The target is a DNA-binding protein from Neisseria, possibly just one domain of it. Its binding site combines helical residues with loops and offers both charged and nonpolar side chains. The binder is a nanobody, and both chains are numbered sequentially, without an antibody numbering scheme.

Target sequence: MRRQAIDFKPLPYPQTPETAAAWFRKHGVCKAHWARYFGFERTVVEHLLRGKLKGNYGQSHEAAVKLGLKESV

Starting nanobody: QVQLQESGGGLVQAGGSLRLSCAVSGISVSIADTYWYRQAPGKQRELVAIIDDDGDPHYADSAKGRFTISRDNTKNTVYLQMDNLKPEDTAVYYCNANRGRASYWGQGTQVTVSS

The two are predicted to dock like this:
């Protein structure tokens, strides 16, 4: 069955950038499609997964929470 | 009250350079992530660059090697230096500041690159 993942899910907390990146590989989930589904820029998600962006504010924080890098409060 | 005002746009020949400014009031750029976006006619708005609260730059693929984002904390202003401009860089450029859950946008500045 050809299937676009129509219902992407957040990653469980806690993650490191490394374990989160591995999650995408393990589950065969395209980072770009995951980012688009949740309304995030691909650059934001990629830089969070490389540990370059801290995820402190706005979209970067929301993406960090969905990636399991930060706990939702 | 937070306000963002872009400036520095205009008409420039291909191969030329422009420096855009985003003057921010009401919040410090040092406690926000600031983004530059652009939107060409008939296209979706696309990210160009980010400067995070630590001052570290991040670039979309389309901007790498030609554009530089920077900021001046004393003027509370974020800059986008655009070099080697091409006609496909023609767009309205917007700055966007993010703090907590709040997101603030400027009105945009037109950049037009003639061949």
């Amino acid at each position: 069955m050809r299937r676009q993942a129509i219902d992407f899910k957040p990653l469980p907390y806690p993650q490191t950038p490394e374990t989160a990146a591995a999650w995408f590989r393990k589950h065969g989930v395209c980072k770009a499609h995951w980012a688009r589904y949740f309304g995030f820029e691909r650059t934001v998600v990629e830089h969070l997964l490389r540990g370059k962006l801290k995820g402190n504010y706005g979209q970067s924080h929301e993406a960090a929470v969905k990636l399991g890098l930060k706990e939702s409060v | 009250q937070v306000q963002l005002q872009e400036s520095g746009g205009g008409l420039v020949q291909a191969g030329g350079s422009l420096r855009l400014s985003c003057a921010v009031s009401g919040i410090s750029v040092s406690i926000a992530d600031t983004y530059w976006y652009r939107q060409a006619p008939g296209k979706q708005r696309e990210l160009v660059a980010i400067i995070d609260d630590d001052g570290d730059p991040h670039y979309a693929d389309s901007a790498k090697g030609r554009f530089t984002i920077s900021r001046d904390n004393t003027k509370n202003t974020v800059y986008l230096q655009m070099d080697n401009l091409k006609p496909e860089d023609t767009a309205v450029y917007y700055c966007n500041a993010n703090r907590g859950r709040a997101s603030y946008w400027g009105q945009g500045t037109q950049v037009t690159v003639s061949s």

The target's helices contribute T43, V44, H47, Q59 and S60 to the site, and its loops contribute E41, K52, L53, K54 and N56 through G58. Each mutant is made from, and compared with, the current lead, initially the starting nanobody. All structures and outcomes here are computed predictions, which real binding may not follow.

## Mutant 1: all three CDRs

A32L+Y59T+R99D+G100F is predicted to weaken binding. In the current lead, binder G100 forms a backbone hydrogen bond with target G58, while the other mutated residues only graze the target. Glycine allows backbone shapes that phenylalanine resists, so that bond may suffer, but the mutant's placement is too uncertain to tell.

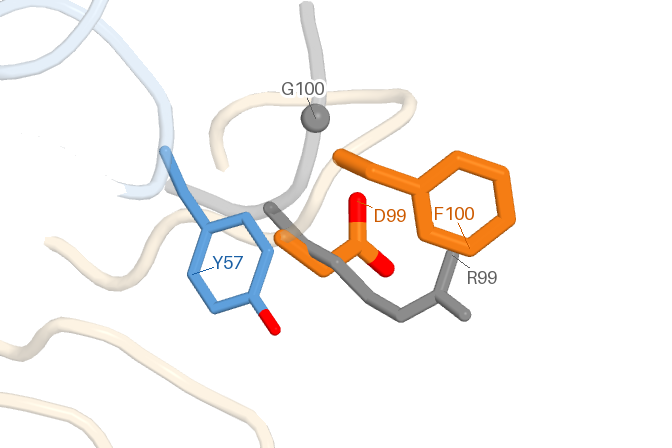
G100F and R99D near target Y57, with old side chains gray, new ones orange and target residues blue. Only one of the repeated predictions is pictured each time, with dashes for its possible hydrogen bonds; the text counts only contacts that most of the models share.

## Mutant 2: polar contacts across the loops

With I31M+D33S+D54G+N98E, predicted binding is reduced. Binder D33 in CDR1 normally lies against target Y57 and hydrogen-bonds to target S60, and binder D54 in CDR2 forms a salt bridge with target K54. Removing both carboxylates is a plausible cause, although no reliable complex emerges to confirm it.

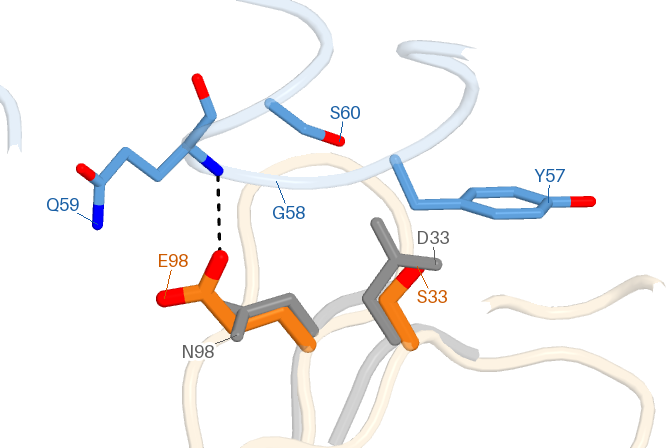
N98E and D33S with target Y57, G58, Q59 and S60.

## Mutant 3: aspartates and Y59

D33S+D52K+D53M+Y59H is predicted to be harmful, and its orientation on the target is unresolved. It replaces binder D33 and D53, both of which rest against target Y57. D52K also puts a positive charge near target K52 and K54, where repulsion is a reasonable suspicion.

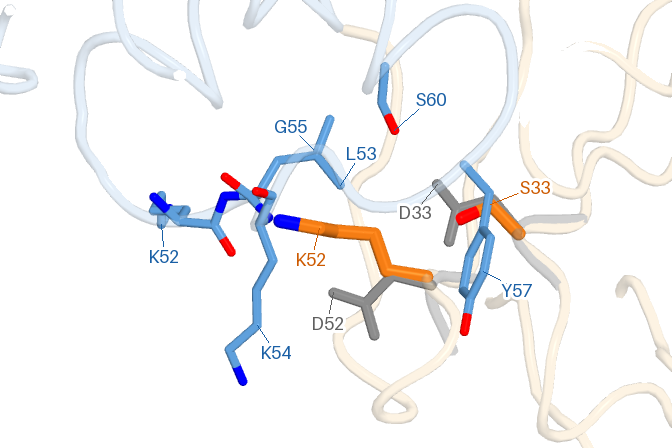
D52K and D33S, overlaid on the earlier design's pose, with target K52, L53, K54, Y57 and S60.

## Mutant 4: positions 53 and 98

Predicted binding is weaker for D53M+N98Y. In the current lead, binder D53 meets target Y57 and binder N98 in CDR3 meets target G58. Both replacements are larger and less polar and may fit these spots poorly, but no dependable geometry is available to check.

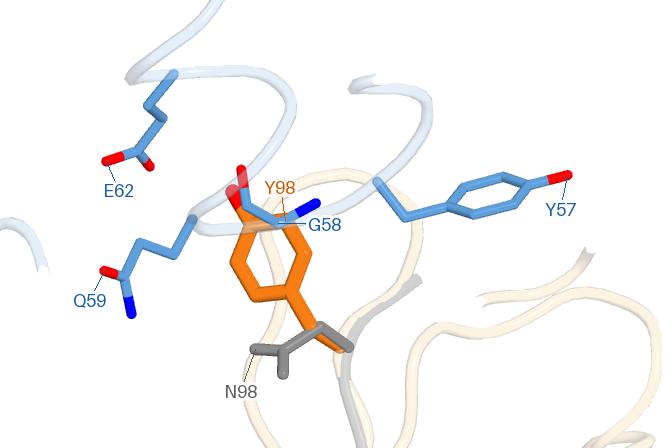
N98Y, overlaid on the earlier design's pose, with target Y57, G58, Q59 and E62.

## Mutant 5: position 58 and CDR3

H58F+N98E+R99S+G100K is predicted to strengthen binding greatly and becomes the current lead. In CDR2, binder F58 gives up the histidine's hydrogen bond to target H47 but still sits against target H47, K52 and L53. Their ring, aliphatic stem and branched side chain plausibly suit a nonpolar partner.

In CDR3, binder E98 keeps the contact with target G58 and adds a hydrogen bond to the backbone of target Q59. Binder K100 trades the glycine's backbone bond for packing against target Y57, while binder S99 remains peripheral and binder Y35 slips off target V44. The gain belongs to the combination, since no mutation is tested alone.

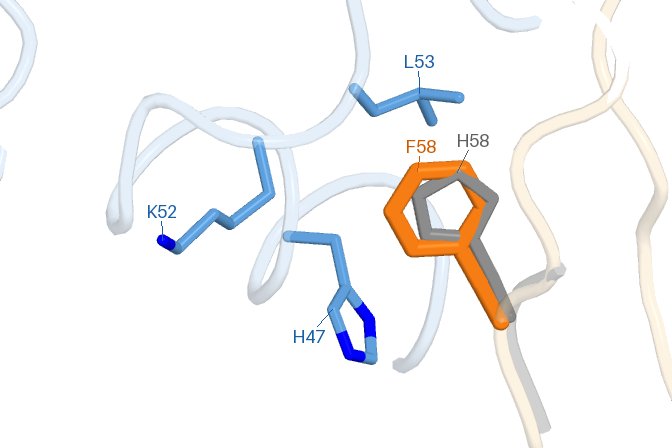
H58F with target H47, K52 and L53.

## Mutant 6: the CDR1 edge

Predicted binding is improved by S30T+I31S, and both mutations are carried forward. Binder position 30 has no consistent contact before or after, and position 31 just brushes target Y57 either way. The contacts do not explain the gain.

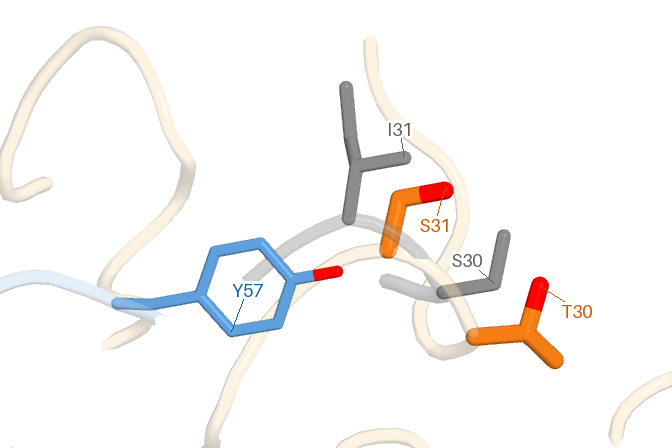
I31S and S30T near target Y57.

## Mutant 7: positions 35, 50, 53 and 58

Y35D+I50S+D53T+F58L is predicted to be very harmful. It removes the ring of binder F58 and the carboxylate of binder D53, which in the current lead hydrogen-bonds to target Y57. It also makes binder positions 35 and 50, both near target V44, smaller and more polar. The mutant has no well-defined docking, so these effects cannot be separated.

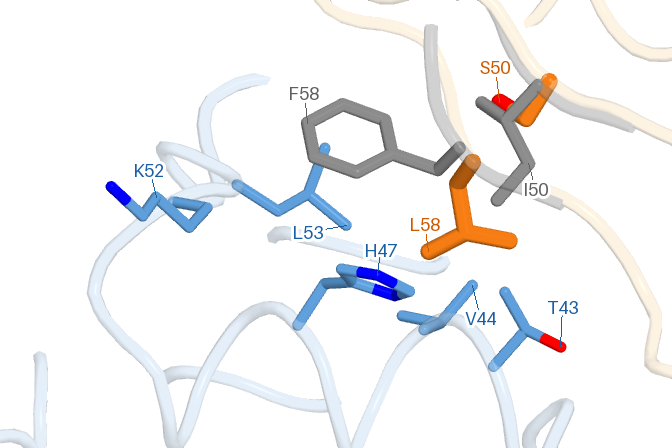
F58L and I50S, overlaid on the earlier design's pose, with target T43, V44, H47, K52 and L53.

## Mutant 8: along CDR2

D53E+D54Y+D56S+Y59T is predicted to weaken binding. The longer binder E53 retains its contacts with target Y57 and adds a hydrogen bond to target N56. However, binder Y54 only leans on target K54 and binder S56 no longer engages it, so the salt bridges from these positions disappear. Stripping this much negative charge from around the lysine may outweigh the new bond.

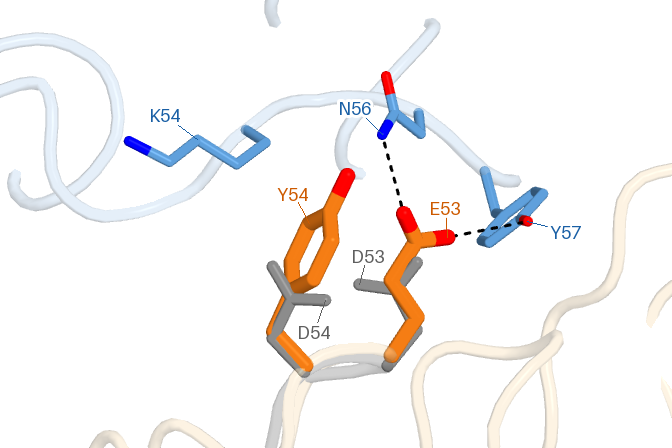
D53E and D54Y with target K54, N56 and Y57.

## Mutant 9: positions 31 and 58

For S31T+F58H, predicted binding is reduced. Binder T31 skims target Y57 as the serine does, and binder H58 recovers its hydrogen bond to target H47 while touching the same neighbors as phenylalanine. With so little changing at position 31, this suggests that a nonpolar ring at 58 is worth more than the bond.

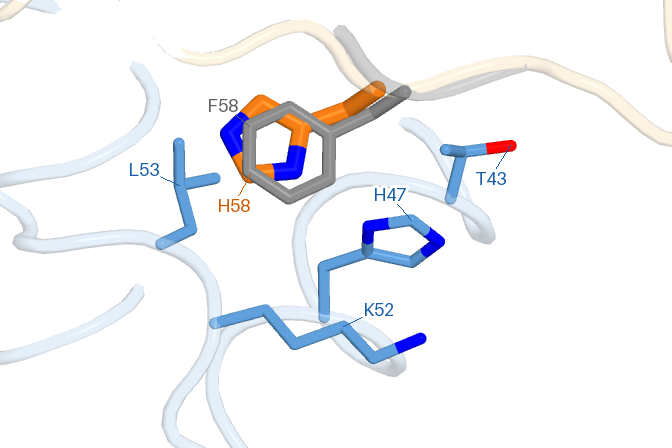
F58H with target T43, H47, K52 and L53.

## Mutant 10: two amides

Y35N+F58Q gives weaker predicted binding. Binder Q58 preserves the packing partners and hydrogen-bonds to target H47 and the backbone of target K52, while binder N35 loses the tyrosine's light contacts. Elsewhere, binder D53 replaces D56 in pairing with target K54, and binder E98 loses its bond to target Q59. The added hydrogen bonds may not repay the cost of taking a polar amide out of water.

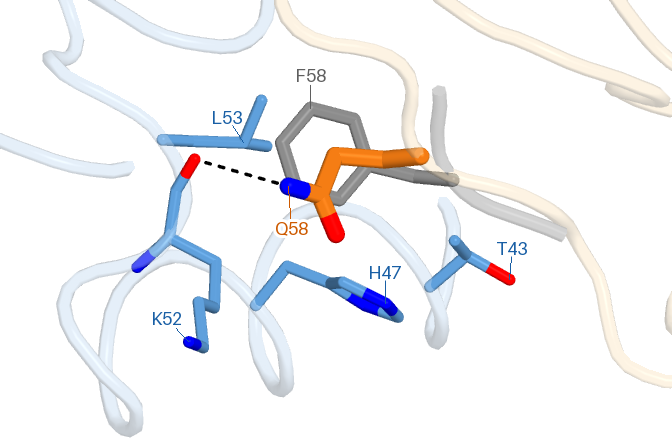
F58Q with target T43, H47, K52 and L53.

## Mutant 11: positions 52 and 99

D52E+S99L is predicted to weaken binding sharply. Binder E52 keeps the aspartate's salt bridge with target K54, adds a bond to that residue's backbone and presses against target L53 and K54. Binder L99 stays at the margin. Although binder Y37 gains a hydrogen bond to target Q59, binder E98 loses its own. The longer acid may shift the fit, but the contacts do not account for so large a drop.

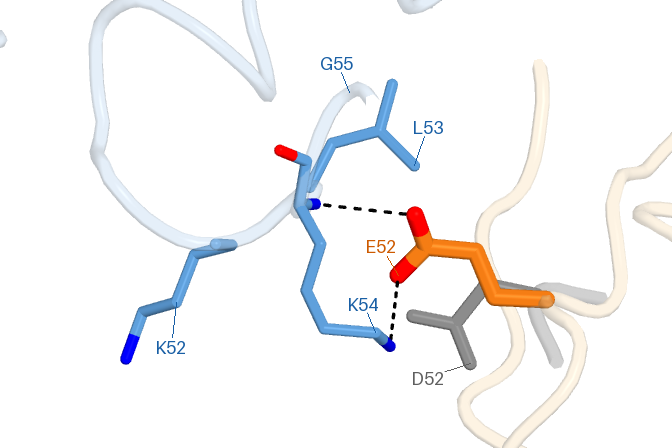
D52E with target K52, L53, K54 and G55.

## Mutant 12: leucine and phenylalanine in CDR2

Predicted binding is much weaker with F58L+Y59F. Binder L58 still meets target H47 and L53 but no longer lies against target K52, whereas binder F59 keeps the tyrosine's glancing contacts. Binder D53 again takes over from D56 at target K54. Hydrophobicity alone seems insufficient at position 58, where a flat ring may span the patch better.

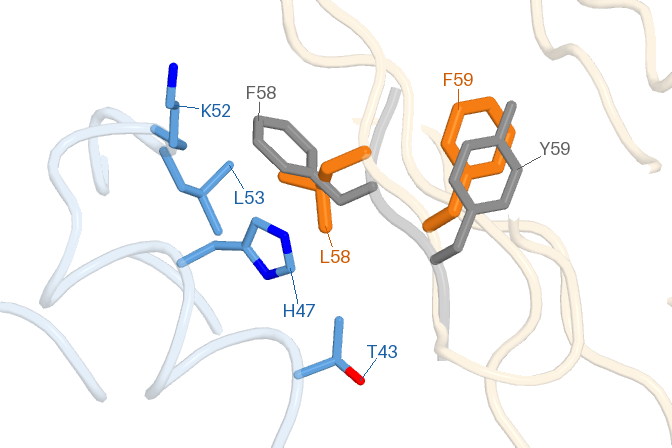
F58L and Y59F with target T43, H47, K52 and L53.

## Mutant 13: positions 33, 53, 58 and 98

D33S+D53L+F58N+E98P is predicted to be severely harmful. It replaces the binder acids that hydrogen-bond to target S60, Y57 and Q59, and swaps the phenyl ring for a short amide. Proline also constrains the CDR3 backbone. The resulting complex is too uncertain to show which change matters most.

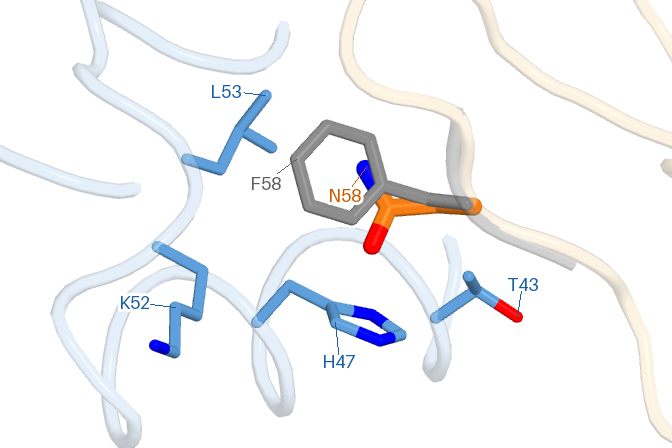
F58N, overlaid on the earlier design's pose, with target T43, H47, K52 and L53.

## Mutant 14: positions 58 and 100

With F58Q+K100I, predicted binding is greatly reduced. Binder Q58 forms the same hydrogen bonds as in mutant 10, and binder I100 contacts target Y57 as the lysine does. The steeper decline here hints that lysine's long, charged chain suits the tyrosine ring better than a branched one, though the two mutants also differ at position 35.

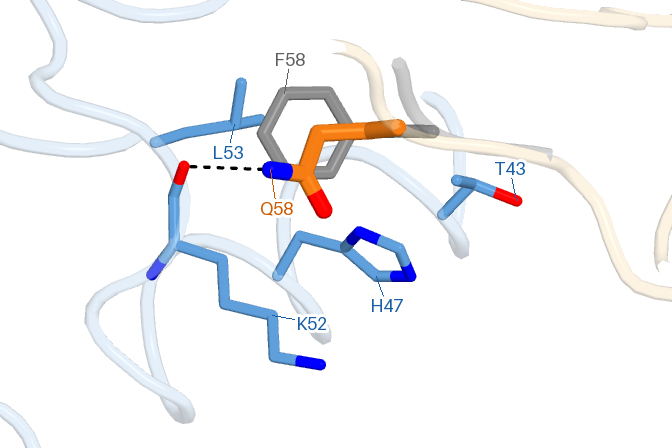
F58Q with target T43, H47, K52 and L53.

## Mutant 15: positions 50 and 98

I50V+E98Y is predicted to weaken binding substantially, and the mutant cannot be placed reliably. Binder I50 makes only slight contact with target T43 and V44, and valine is a conservative replacement. Suspicion therefore falls on exchanging the backbone-binding carboxylate of binder E98 for a bulky ring, in keeping with mutant 4.

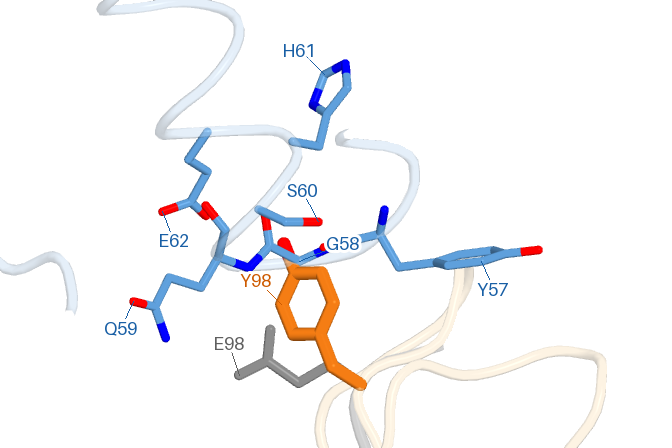
E98Y, overlaid on the earlier design's pose, with target Y57, G58, Q59 and S60.

## Mutant 16: positions 56 and 102

D56S+A102G is predicted to be helpful and becomes the current lead. Binder S56 gives up the salt bridge with target K54, but binder D53 forms one instead, and binder D54 remains, unlike in mutant 8. Position 102 in CDR3 has no lasting contact in either form. The lysine appears well enough served without D56, although the source of the gain is unclear.

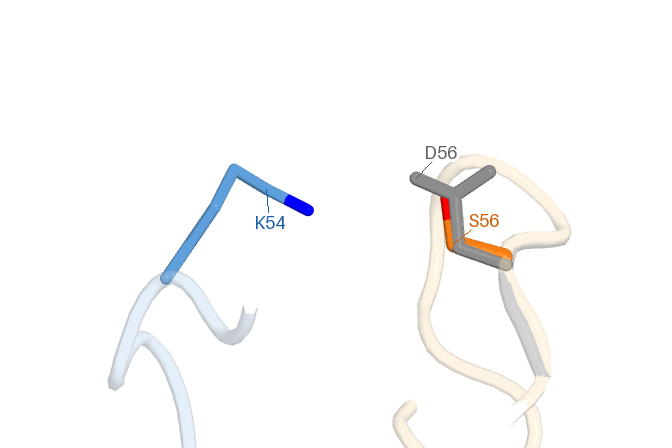
D56S with target K54.

## Mutant 17: two aromatics

Predicted binding is far weaker for F58W+S99F. Tryptophan may be too large for the space binder F58 occupies against target H47, K52 and L53. Binder position 99, at the fringe of target Y57, also gains bulk. Without a trustworthy arrangement of the complex, either could be responsible.

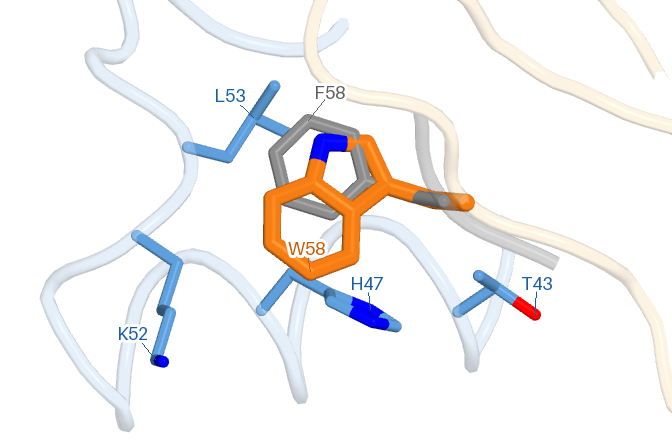
F58W with target T43, H47, K52 and L53.

## Mutant 18: arginine and proline in CDR2

F58R+Y59P is predicted to be strongly harmful. Binder R58 hydrogen-bonds to the backbone of target K52 but loses contact with target L53 and brings positive charge beside a lysine. Binder P59 remains marginal to the interface, though it may distort the strand, and binder D61 now lies near the like-charged target E46.

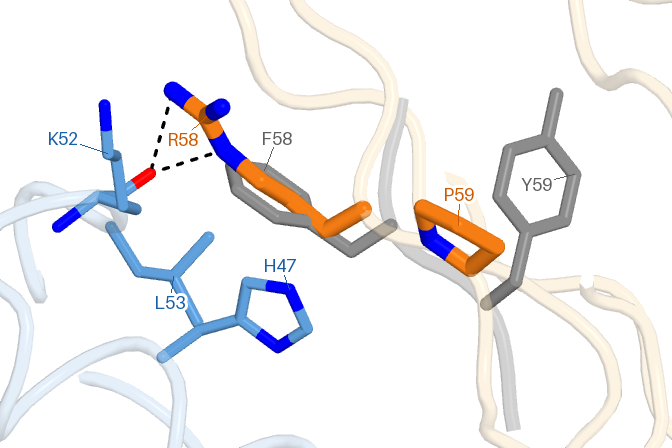
F58R and Y59P with target H47, K52 and L53.

## The final lead and the target's preferences

The best design is mutant 16, with far stronger predicted binding than the start and a confidently modelled interface. It carries S30T+I31S+D56S+H58F+N98E+R99S+G100K+A102G.

Final nanobody: QVQLQESGGGLVQAGGSLRLSCAVSGISVTSADTYWYRQAPGKQRELVAIIDDDGSPFYADSAKGRFTISRDNTKNTVYLQMDNLKPEDTAVYYCNAESKRGSYWGQGTQVTVSS

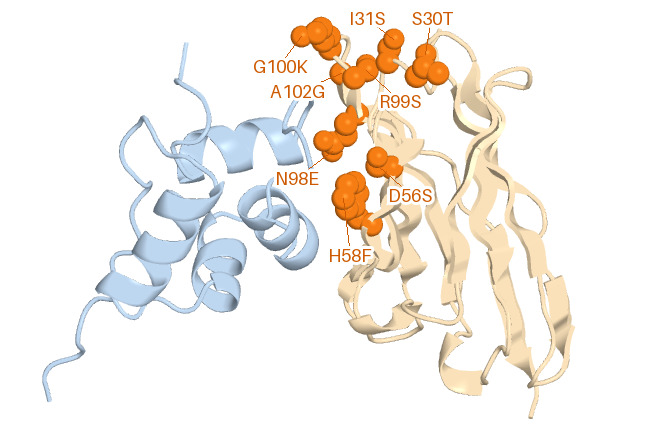
The final complex, with the target pale blue, the binder pale orange and side chains that differ from the start shown as orange spheres.

The predictions favor phenylalanine at binder position 58, covering target H47, K52 and L53. They favor aspartates at binder positions 52, 53 and 54 around target K54, with D53 also bonding to target Y57. In CDR3 they favor glutamate at 98 to reach the backbone of target Q59, a small residue at 99, and lysine at 100 against target Y57. Binder D33 bonds to target S60, while framework residues Y37 and L47, never varied here, rest against target E41.

The predictions disfavor polar, aliphatic or oversized replacements at binder position 58, tyrosine or proline at 98, and heavy loss of negative charge near target K54. Because the mutations come in groups, these preferences are inferred from recurring patterns. Extra hydrogen bonds repeatedly accompany weaker predicted binding, so they are a poor trade for a side chain whose shape and polarity already suit the surface.